# A minibinder against a bacterial PqqD family protein

The target is a PqqD family protein from bacteria.

Target sequence: MTGTLSLRSTVVAGEGQVSSDIGGEVAILDLKAGTYYGLEGIGARVWELIQQPRRVCEIRDALLEEYEVEPGRCERDLLALFRRMSDEGLVEIRN

Starting binder sequence: SKELEEKLKKLYEKAKKEIEEFAKEEGYSLEEALKIFEKYFKNFAEQVREGGKSFFGLALDPSFSAEVIINVFKKAIEAELNQ

Here is the predicted structure of the unmutated complex.
């Protein structure tokens, strides 16, 4: 069942991948598909935060405390990132 | 491009050496570790040659450090050999 992604949603990194975080760079390998992904900057921080289940609003609030970003832009980019990650099978969305 | 192929060749040679040392240190079969490394490096090279765009960087960029990439290969070996 495809659910709507919202600020109330909980997100967690899915199973079946391995990842490495060195020097602010994250590389992710989906072991089944053999597909690689890279994250840096805010995206790398987001990946770190979702290694445990977290609500999107909690992630947004953490980013706003840690980075100088416009709140509306942060929310849009964060939701877009999670939609893309979900489409690639990298995360689980819980509503 | 020719620059990309040179980067991939350098990464392959560095990674293979580090994987050999890793397998010895952790007690993995060298043959099995290298077979897994070769599989995932082939996937990596094919993907990098195709290119892609990123949102917040959600696409592997050839400029990522060799260290973070090689560490992913090590983790793939651990995942497959430790079951």
């Amino acid at each position: 069942m495809t659910g709507t992604l919202s600020l109330r949603s909980t997100v967690v990194a899915g199973e079946g991948q391995v990842s490495s975080d060195i020097g602010g760079e994250v590389a992710i390998l989906d072991l089944k598909a053999g597909t690689y992904y890279g994250l840096e900057g805010i995206g790398a921080r987001v990946w770190e935060l979702i290694q445990q289940p977290r609500r999107v609003c909690e992630i947004r609030d953490a980013l706003l405390e840690e980075y100088e970003v416009e709140p509306g832009r942060c929310e849009r980019d964060l939701l877009a990132l999670f939609r893309r990650m979900s489409d690639e099978g990298l995360v689980e969305i819980r509503n | 491009s020719k620059e990309l192929e040179e980067k991939l060749k350098k990464l392959y040679e560095k990674a293979k050496k580090e994987i050999e040392e890793f397998a010895k240190e952790e007690g993995y079969s060298l043959e099995e570790a290298l077979k897994i490394f070769e599989k995932y490096f082939k996937n990596f090279a094919e993907q990098v040659r195709e290119g892609g765009k990123s949102f917040f960087g959600l696409a592997l960029d050839p400029s990522f450090s060799a260290e973070v990439i090689i560490n992913v290969f090590k983790k793939a070996i651990e995942a497959e050999l430790n079951q």

All structures and binding outcomes here come from computation, and none has been measured.

## The binder's helices and connecting loop

Trial 1. With Phe56Leu/Val72Ser installed, the binder is predicted to be far inferior to the starting design. In the binder's loop, Leu56 keeps phenylalanine's contact with target Leu81. On helix 3, Val72 nestles against target Ser20, Ala27, Leu29 and Tyr36, which the smaller, polar serine only grazes. Lost packing is a plausible cause, but this trial cannot separate the swaps.

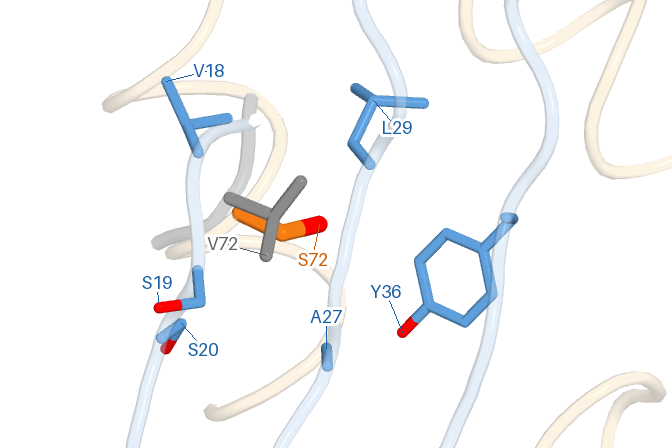
Val72Ser near target Ser20, Ala27, Leu29 and Tyr36, with the old side chain gray, the new one orange and target residues blue. These views use one predicted model apiece and draw its polar contacts as dashes; the text follows the consensus of the predictions, so the two can differ.

Trial 2. The Gln47Asn variant is dropped, with weaker predicted binding. Gln47, on binder helix 2, lies against target Tyr36 and hydrogen-bonds to its backbone. Asparagine, one carbon shorter, still touches Tyr36 but bonds to the backbone of target Gly34, which binder Asn43 stops contacting. The amide's reach seems to matter.

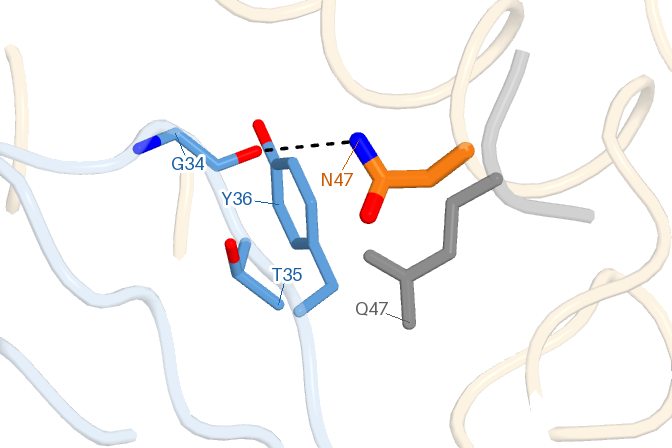
Gln47Asn beside target Gly34, Thr35 and Tyr36.

Trial 3. Phe44Val/Gln47Leu is thought to leave the binder much less able to bind. Both helix 2 positions still touch target Tyr36, but valine offers less surface than a phenyl ring, and leucine cannot make glutamine's hydrogen bond. Either loss could contribute.

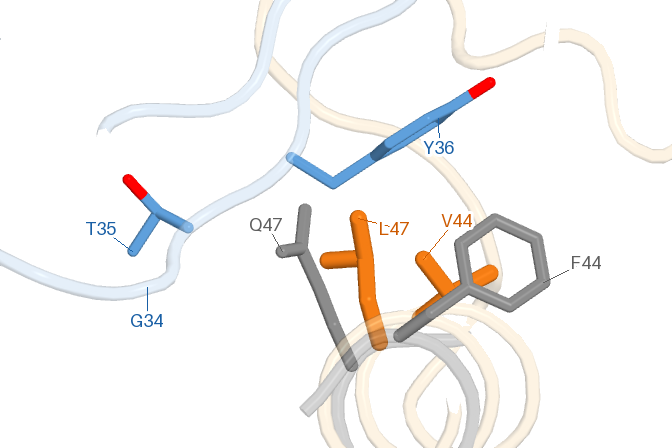
Phe44Val/Gln47Leu beside target Gly34, Thr35 and Tyr36.

Trial 4. Carrying Gly57Phe, the modelled complex appears less stable than with the best design so far, still the starting one. This loop glycine skims target Gly38 and Leu39, whereas phenylalanine reaches target Leu81. The added contact does not explain the decline; perhaps the loop needs glycine's flexibility.

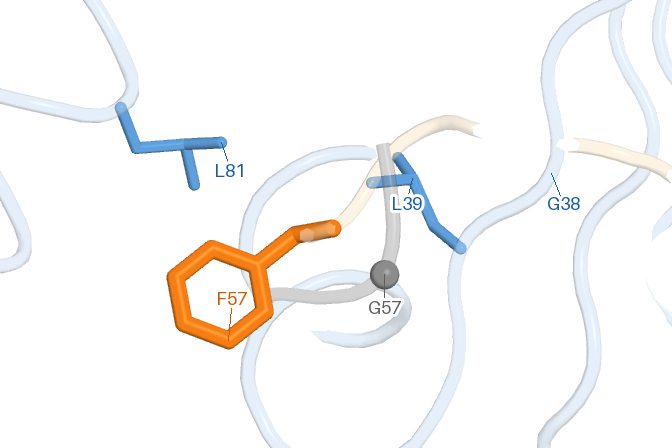
Gly57Phe with target Gly38, Leu39 and Leu81.

## The target's strands, from Val18 to Tyr36

Trial 5. Swap in Lys75Pro and predicted binding ends up weaker. Lys75, on helix 3, rests on target Val18 and hydrogen-bonds to the backbone of target Ser19. Proline keeps only the Val18 contact, and binder Asn71 loses its hold on target Ser20. Proline has no hydrogen-bond donor and may also distort the helix.

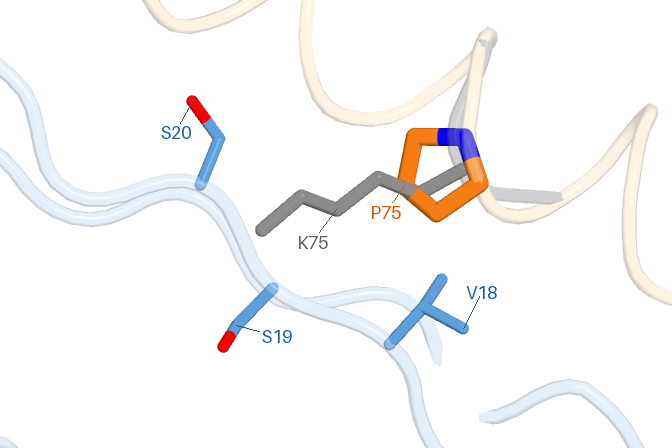
Lys75Pro beside target Val18, Ser19 and Ser20.

Trial 6. Val72Gln is computed to bind far more weakly than the best design so far. The binder can no longer be placed reliably on the target, so its new contacts are unknown. Valine's snug site among target Ser20, Ala27, Leu29 and Tyr36 probably cannot accept a longer, polar side chain.

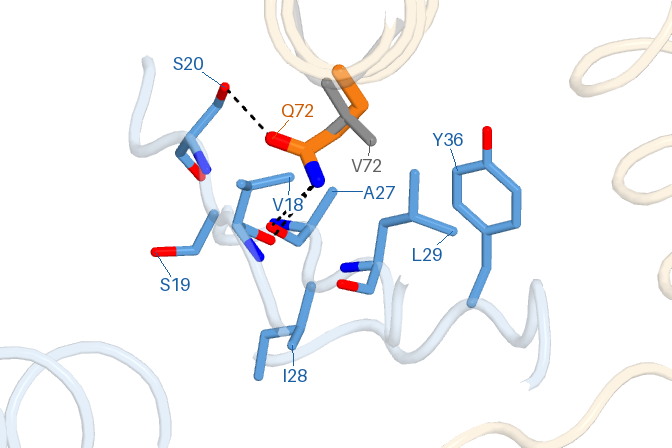
Val72Gln with target Ser20, Ala27, Leu29 and Tyr36.

Trial 7. With Gln47Lys/Glu67Asp, the binder is expected to prove inferior. Lys47 gives up glutamine's packing and hydrogen bond at target Tyr36 and merely brushes target Gly34. Position 67, on helix 3, has only a glancing contact with target Ile22 either way. This makes position 47 the likelier cause, though it is not isolated.

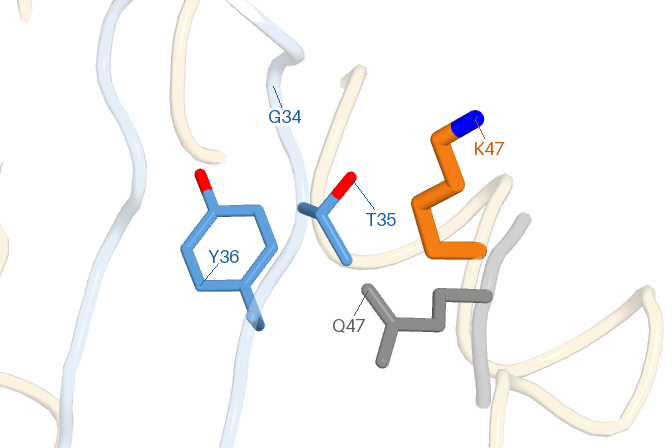
Gln47Lys beside target Gly34, Thr35 and Tyr36.

Trial 8. The Tyr40His variant is set aside, as it is predicted to bind worse. Tyr40, on helix 2, covers target Leu29 and Leu31 and hydrogen-bonds to the Leu31 backbone. Histidine keeps Leu29 and adds a hydrogen bond to target Tyr36, but loses Leu31 altogether. The longer tyrosine apparently suits this leucine patch better.

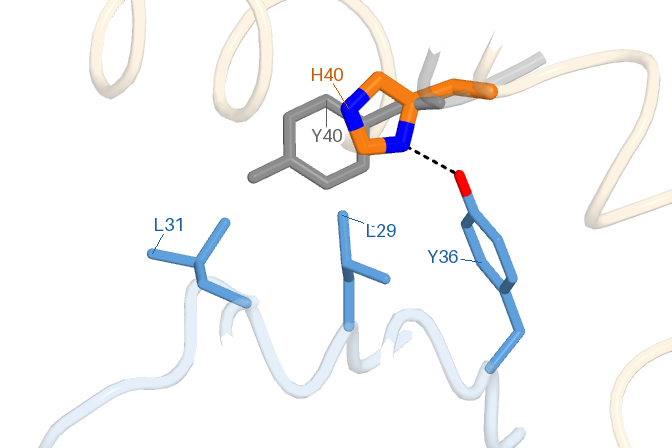
Tyr40His with target Leu29, Leu31 and Tyr36.

Trial 9. Lys53Asp/Val72Tyr is thought to leave the binder far less able to bind, and the model finds no trustworthy arrangement of the complex. Lys53, in the loop, has no lasting target contact to lose. Crowding of valine's site by tyrosine is the more natural suspect, although the charge reversal cannot be excluded.

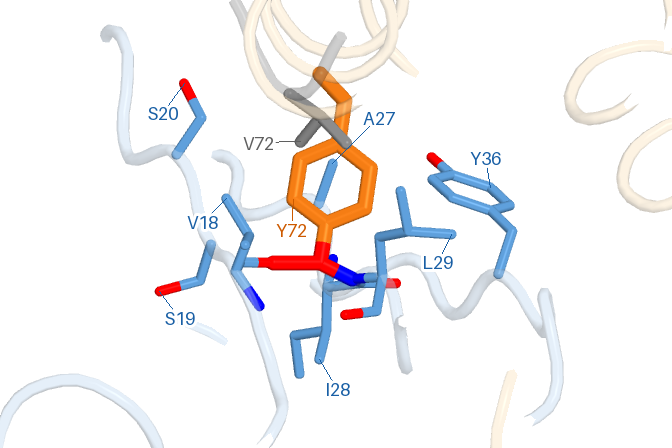
Val72Tyr with target Ser20, Ala27, Leu29 and Tyr36.

## The binder's loop

Trial 10. Carrying Phe56Leu alone, the modelled complex appears more stable, and this becomes the best design so far. Phenylalanine rests only on target Leu81, while leucine also reaches target Tyr37, Leu39 and Met85, though binder Leu60 leaves Tyr37. The branched side chain seems to fit better between the target's strand and helix. In hindsight, this points to Val72Ser as the liability in trial 1.

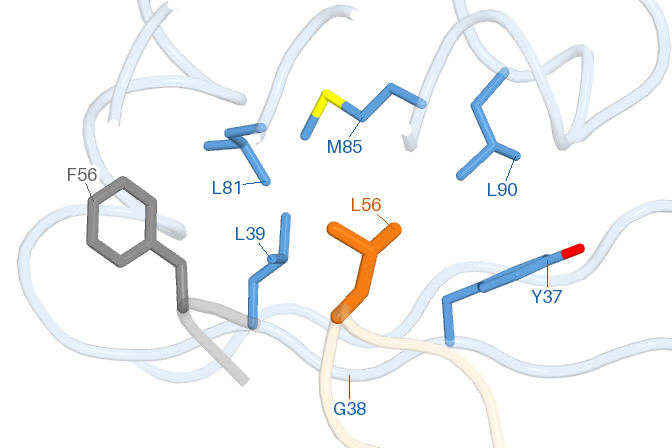
Phe56Leu among target Tyr37, Leu39, Leu81 and Met85, with the old binder laid onto the new pose.

Trial 11. Swap in Leu60Ser/Asp61Lys and the binder ends up stronger in the prediction, so both swaps join Leu56. Neither old residue holds a steady contact. Ser60 now skims target Gly38, Leu39 and Glu40, and Lys61 skims Glu40. Elsewhere, binder Phe64 trades target Glu25 for Ala27, binder Ile69 gains target Tyr36, and binder Leu56 loses target Leu39. A positive charge may suit the nearby target glutamates better than a negative one, but neither swap can take sole credit.

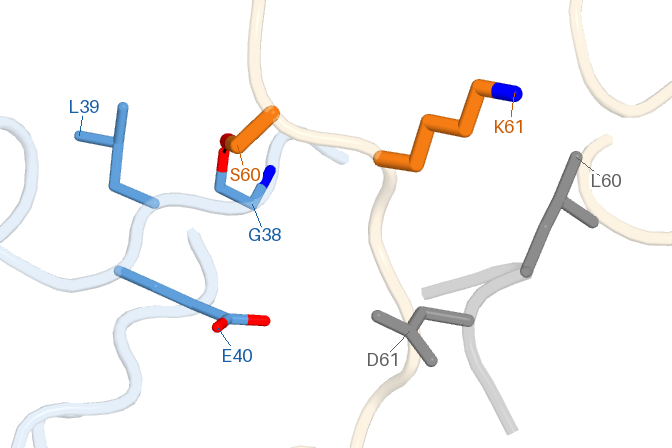
Leu60Ser/Asp61Lys beside target Gly38, Leu39 and Glu40, with the old binder laid onto the new pose.

Trial 12. Ala59Val is computed to bind about as strongly as the best design so far, and is not kept. Alanine just grazes target Arg84, whereas valine leans on target Glu40. A small hydrocarbon group against an acidic residue presumably adds little.

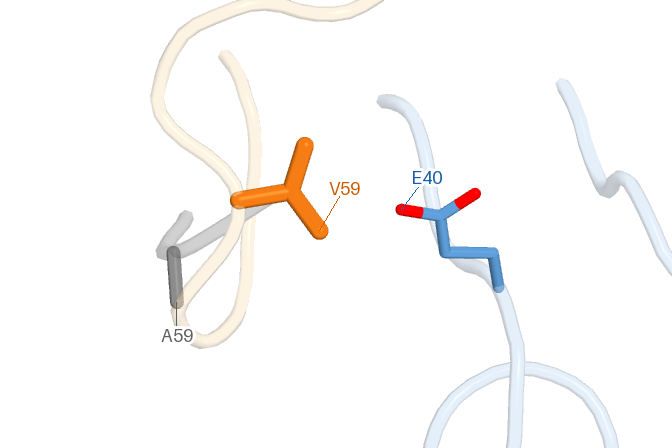
Ala59Val beside target Glu40, with the old binder laid onto the new pose.

Trial 13. With Phe55Tyr installed, the binder is predicted to be roughly equivalent, and phenylalanine stays. The ring exchanges a faint contact with target Glu88 for an equally faint one with target Tyr36. The added hydroxyl finds no hydrogen-bond partner on the target.

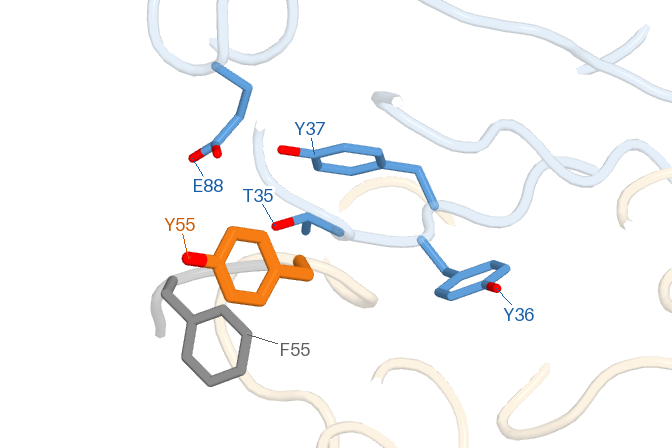
Phe55Tyr with target Tyr36, Tyr37 and Glu88, with the old binder laid onto the new pose.

Trial 14. The Ser65Lys variant brings no clear predicted gain or loss, and is not adopted. Ser65 hydrogen-bonds to target Glu25 through both backbone and side chain. Lysine lies against Glu25 without those bonds, while the backbone of binder Val68 gains one to target Ser20. These changes may roughly cancel.

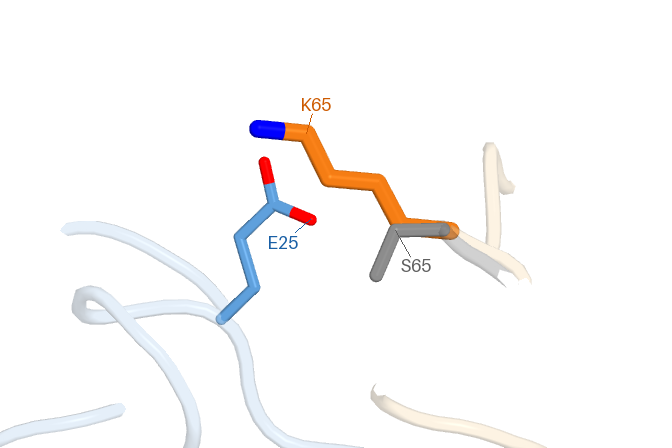
Ser65Lys beside target Glu25.

## Helix 3 and the neighbouring loop

Trial 15. Lys75Ile is thought to leave the binder less able to bind. Isoleucine touches target Val18 and Ser20 but, like proline, cannot hydrogen-bond to the target's Ser19 backbone. Since isoleucine is far less disruptive to a helix, the missing bond looks like the shared cause.

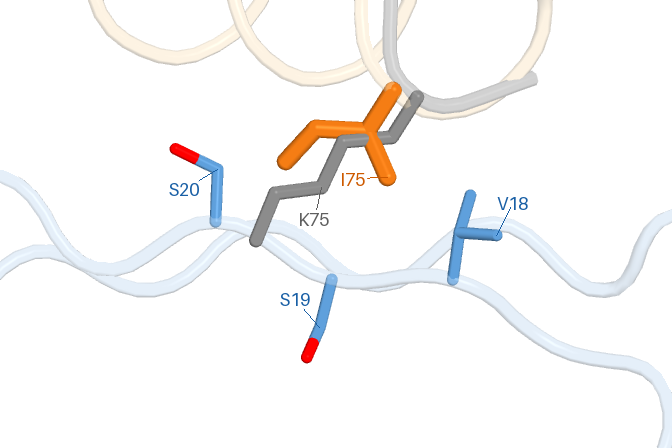
Lys75Ile beside target Val18, Ser19 and Ser20.

Trial 16. Carrying Ala59Trp, the modelled complex appears more stable, making this the best design so far. Where alanine only brushes target Arg84, tryptophan settles against target Ile42, Gly43, Asp77, Leu78 and Leu81, and its backbone hydrogen-bonds to that of target Glu40. Binder Leu56 also gains contact with target Leu39, Arg84 and Met85. The large indole ring seems to fill a site between the target's helices that valine is too short to reach.

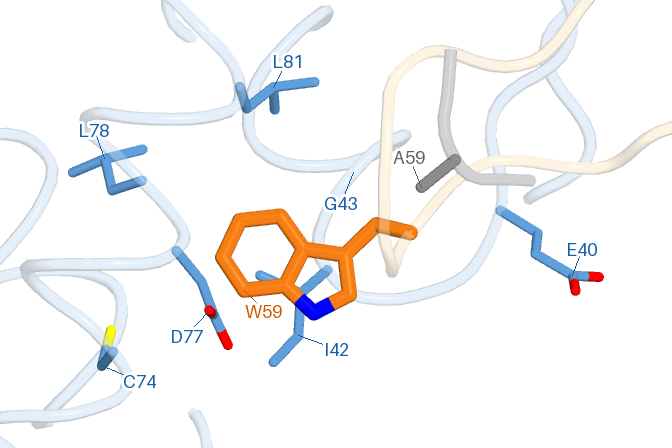
Ala59Trp among target Glu40, Ile42, Gly43, Asp77, Leu78 and Leu81, with the old binder laid onto the new pose.

Trial 17. Swap in Ala76Asp and predicted binding ends up far weaker, with no dependable placement of the binder. Ala76, on helix 3, lightly touches target Val18, Leu29 and Leu31. Aspartate would probably force a charge into this greasy patch, away from water, so alanine stays.

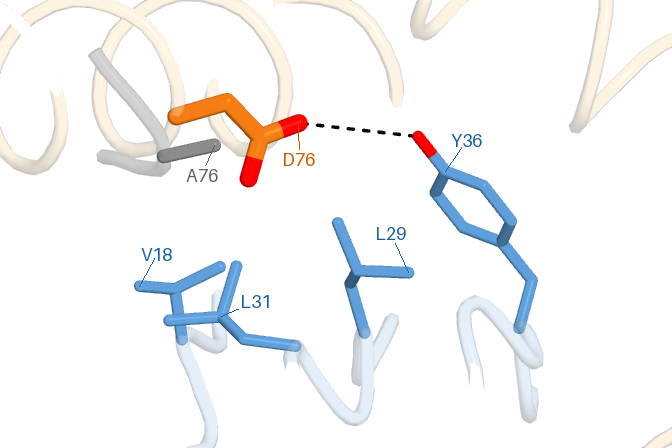
Ala76Asp near target Val18, Leu29, Leu31 and Tyr36.

## What the target wants from a binder

The best design overall carries Phe56Leu/Ala59Trp/Leu60Ser/Asp61Lys. It is predicted to bind far better than the starting design, with a confidently modelled interface.

Final binder sequence: SKELEEKLKKLYEKAKKEIEEFAKEEGYSLEEALKIFEKYFKNFAEQVREGGKSFLGLWSKPSFSAEVIINVFKKAIEAELNQ

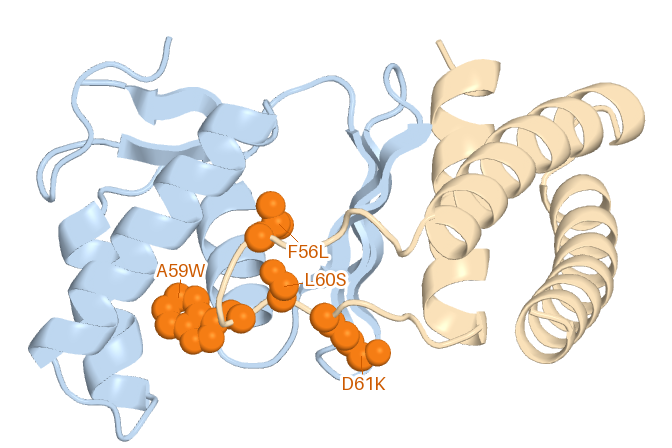
The whole final complex, with the target pale blue, the binder pale orange and the side chains that differ from the start as orange spheres.

Against the target's helices, the predictions favor well-fitted hydrophobic side chains from the binder's loop: leucine at 56, against target Leu39 and Met85, and tryptophan at 59, against target Ile42, Leu78 and Leu81. They also favor Ser60 and Lys61 as a pair. In the final model, Lys61 forms a salt bridge with target Glu25 and a backbone hydrogen bond with target Gly38.

Along the target's strands, they favor side chains able to hydrogen-bond to its backbone: binder Tyr40 to target Leu31, Gln47 to target Tyr36, and Lys75 to target Ser19. Binder Phe44, Phe64, Ile69 and Phe73 surround target Tyr36, though none was tested alone. Beside target Leu29, the binder does best with small, nonpolar Val72 and Ala76.

The predictions argue against polar or bulky residues at binder position 72, an acid at 76, phenylalanine in place of Gly57, and swaps that sacrifice those hydrogen bonds to the target's backbone. Binder positions 55 and 65 appear more forgiving, at least of the replacements tried.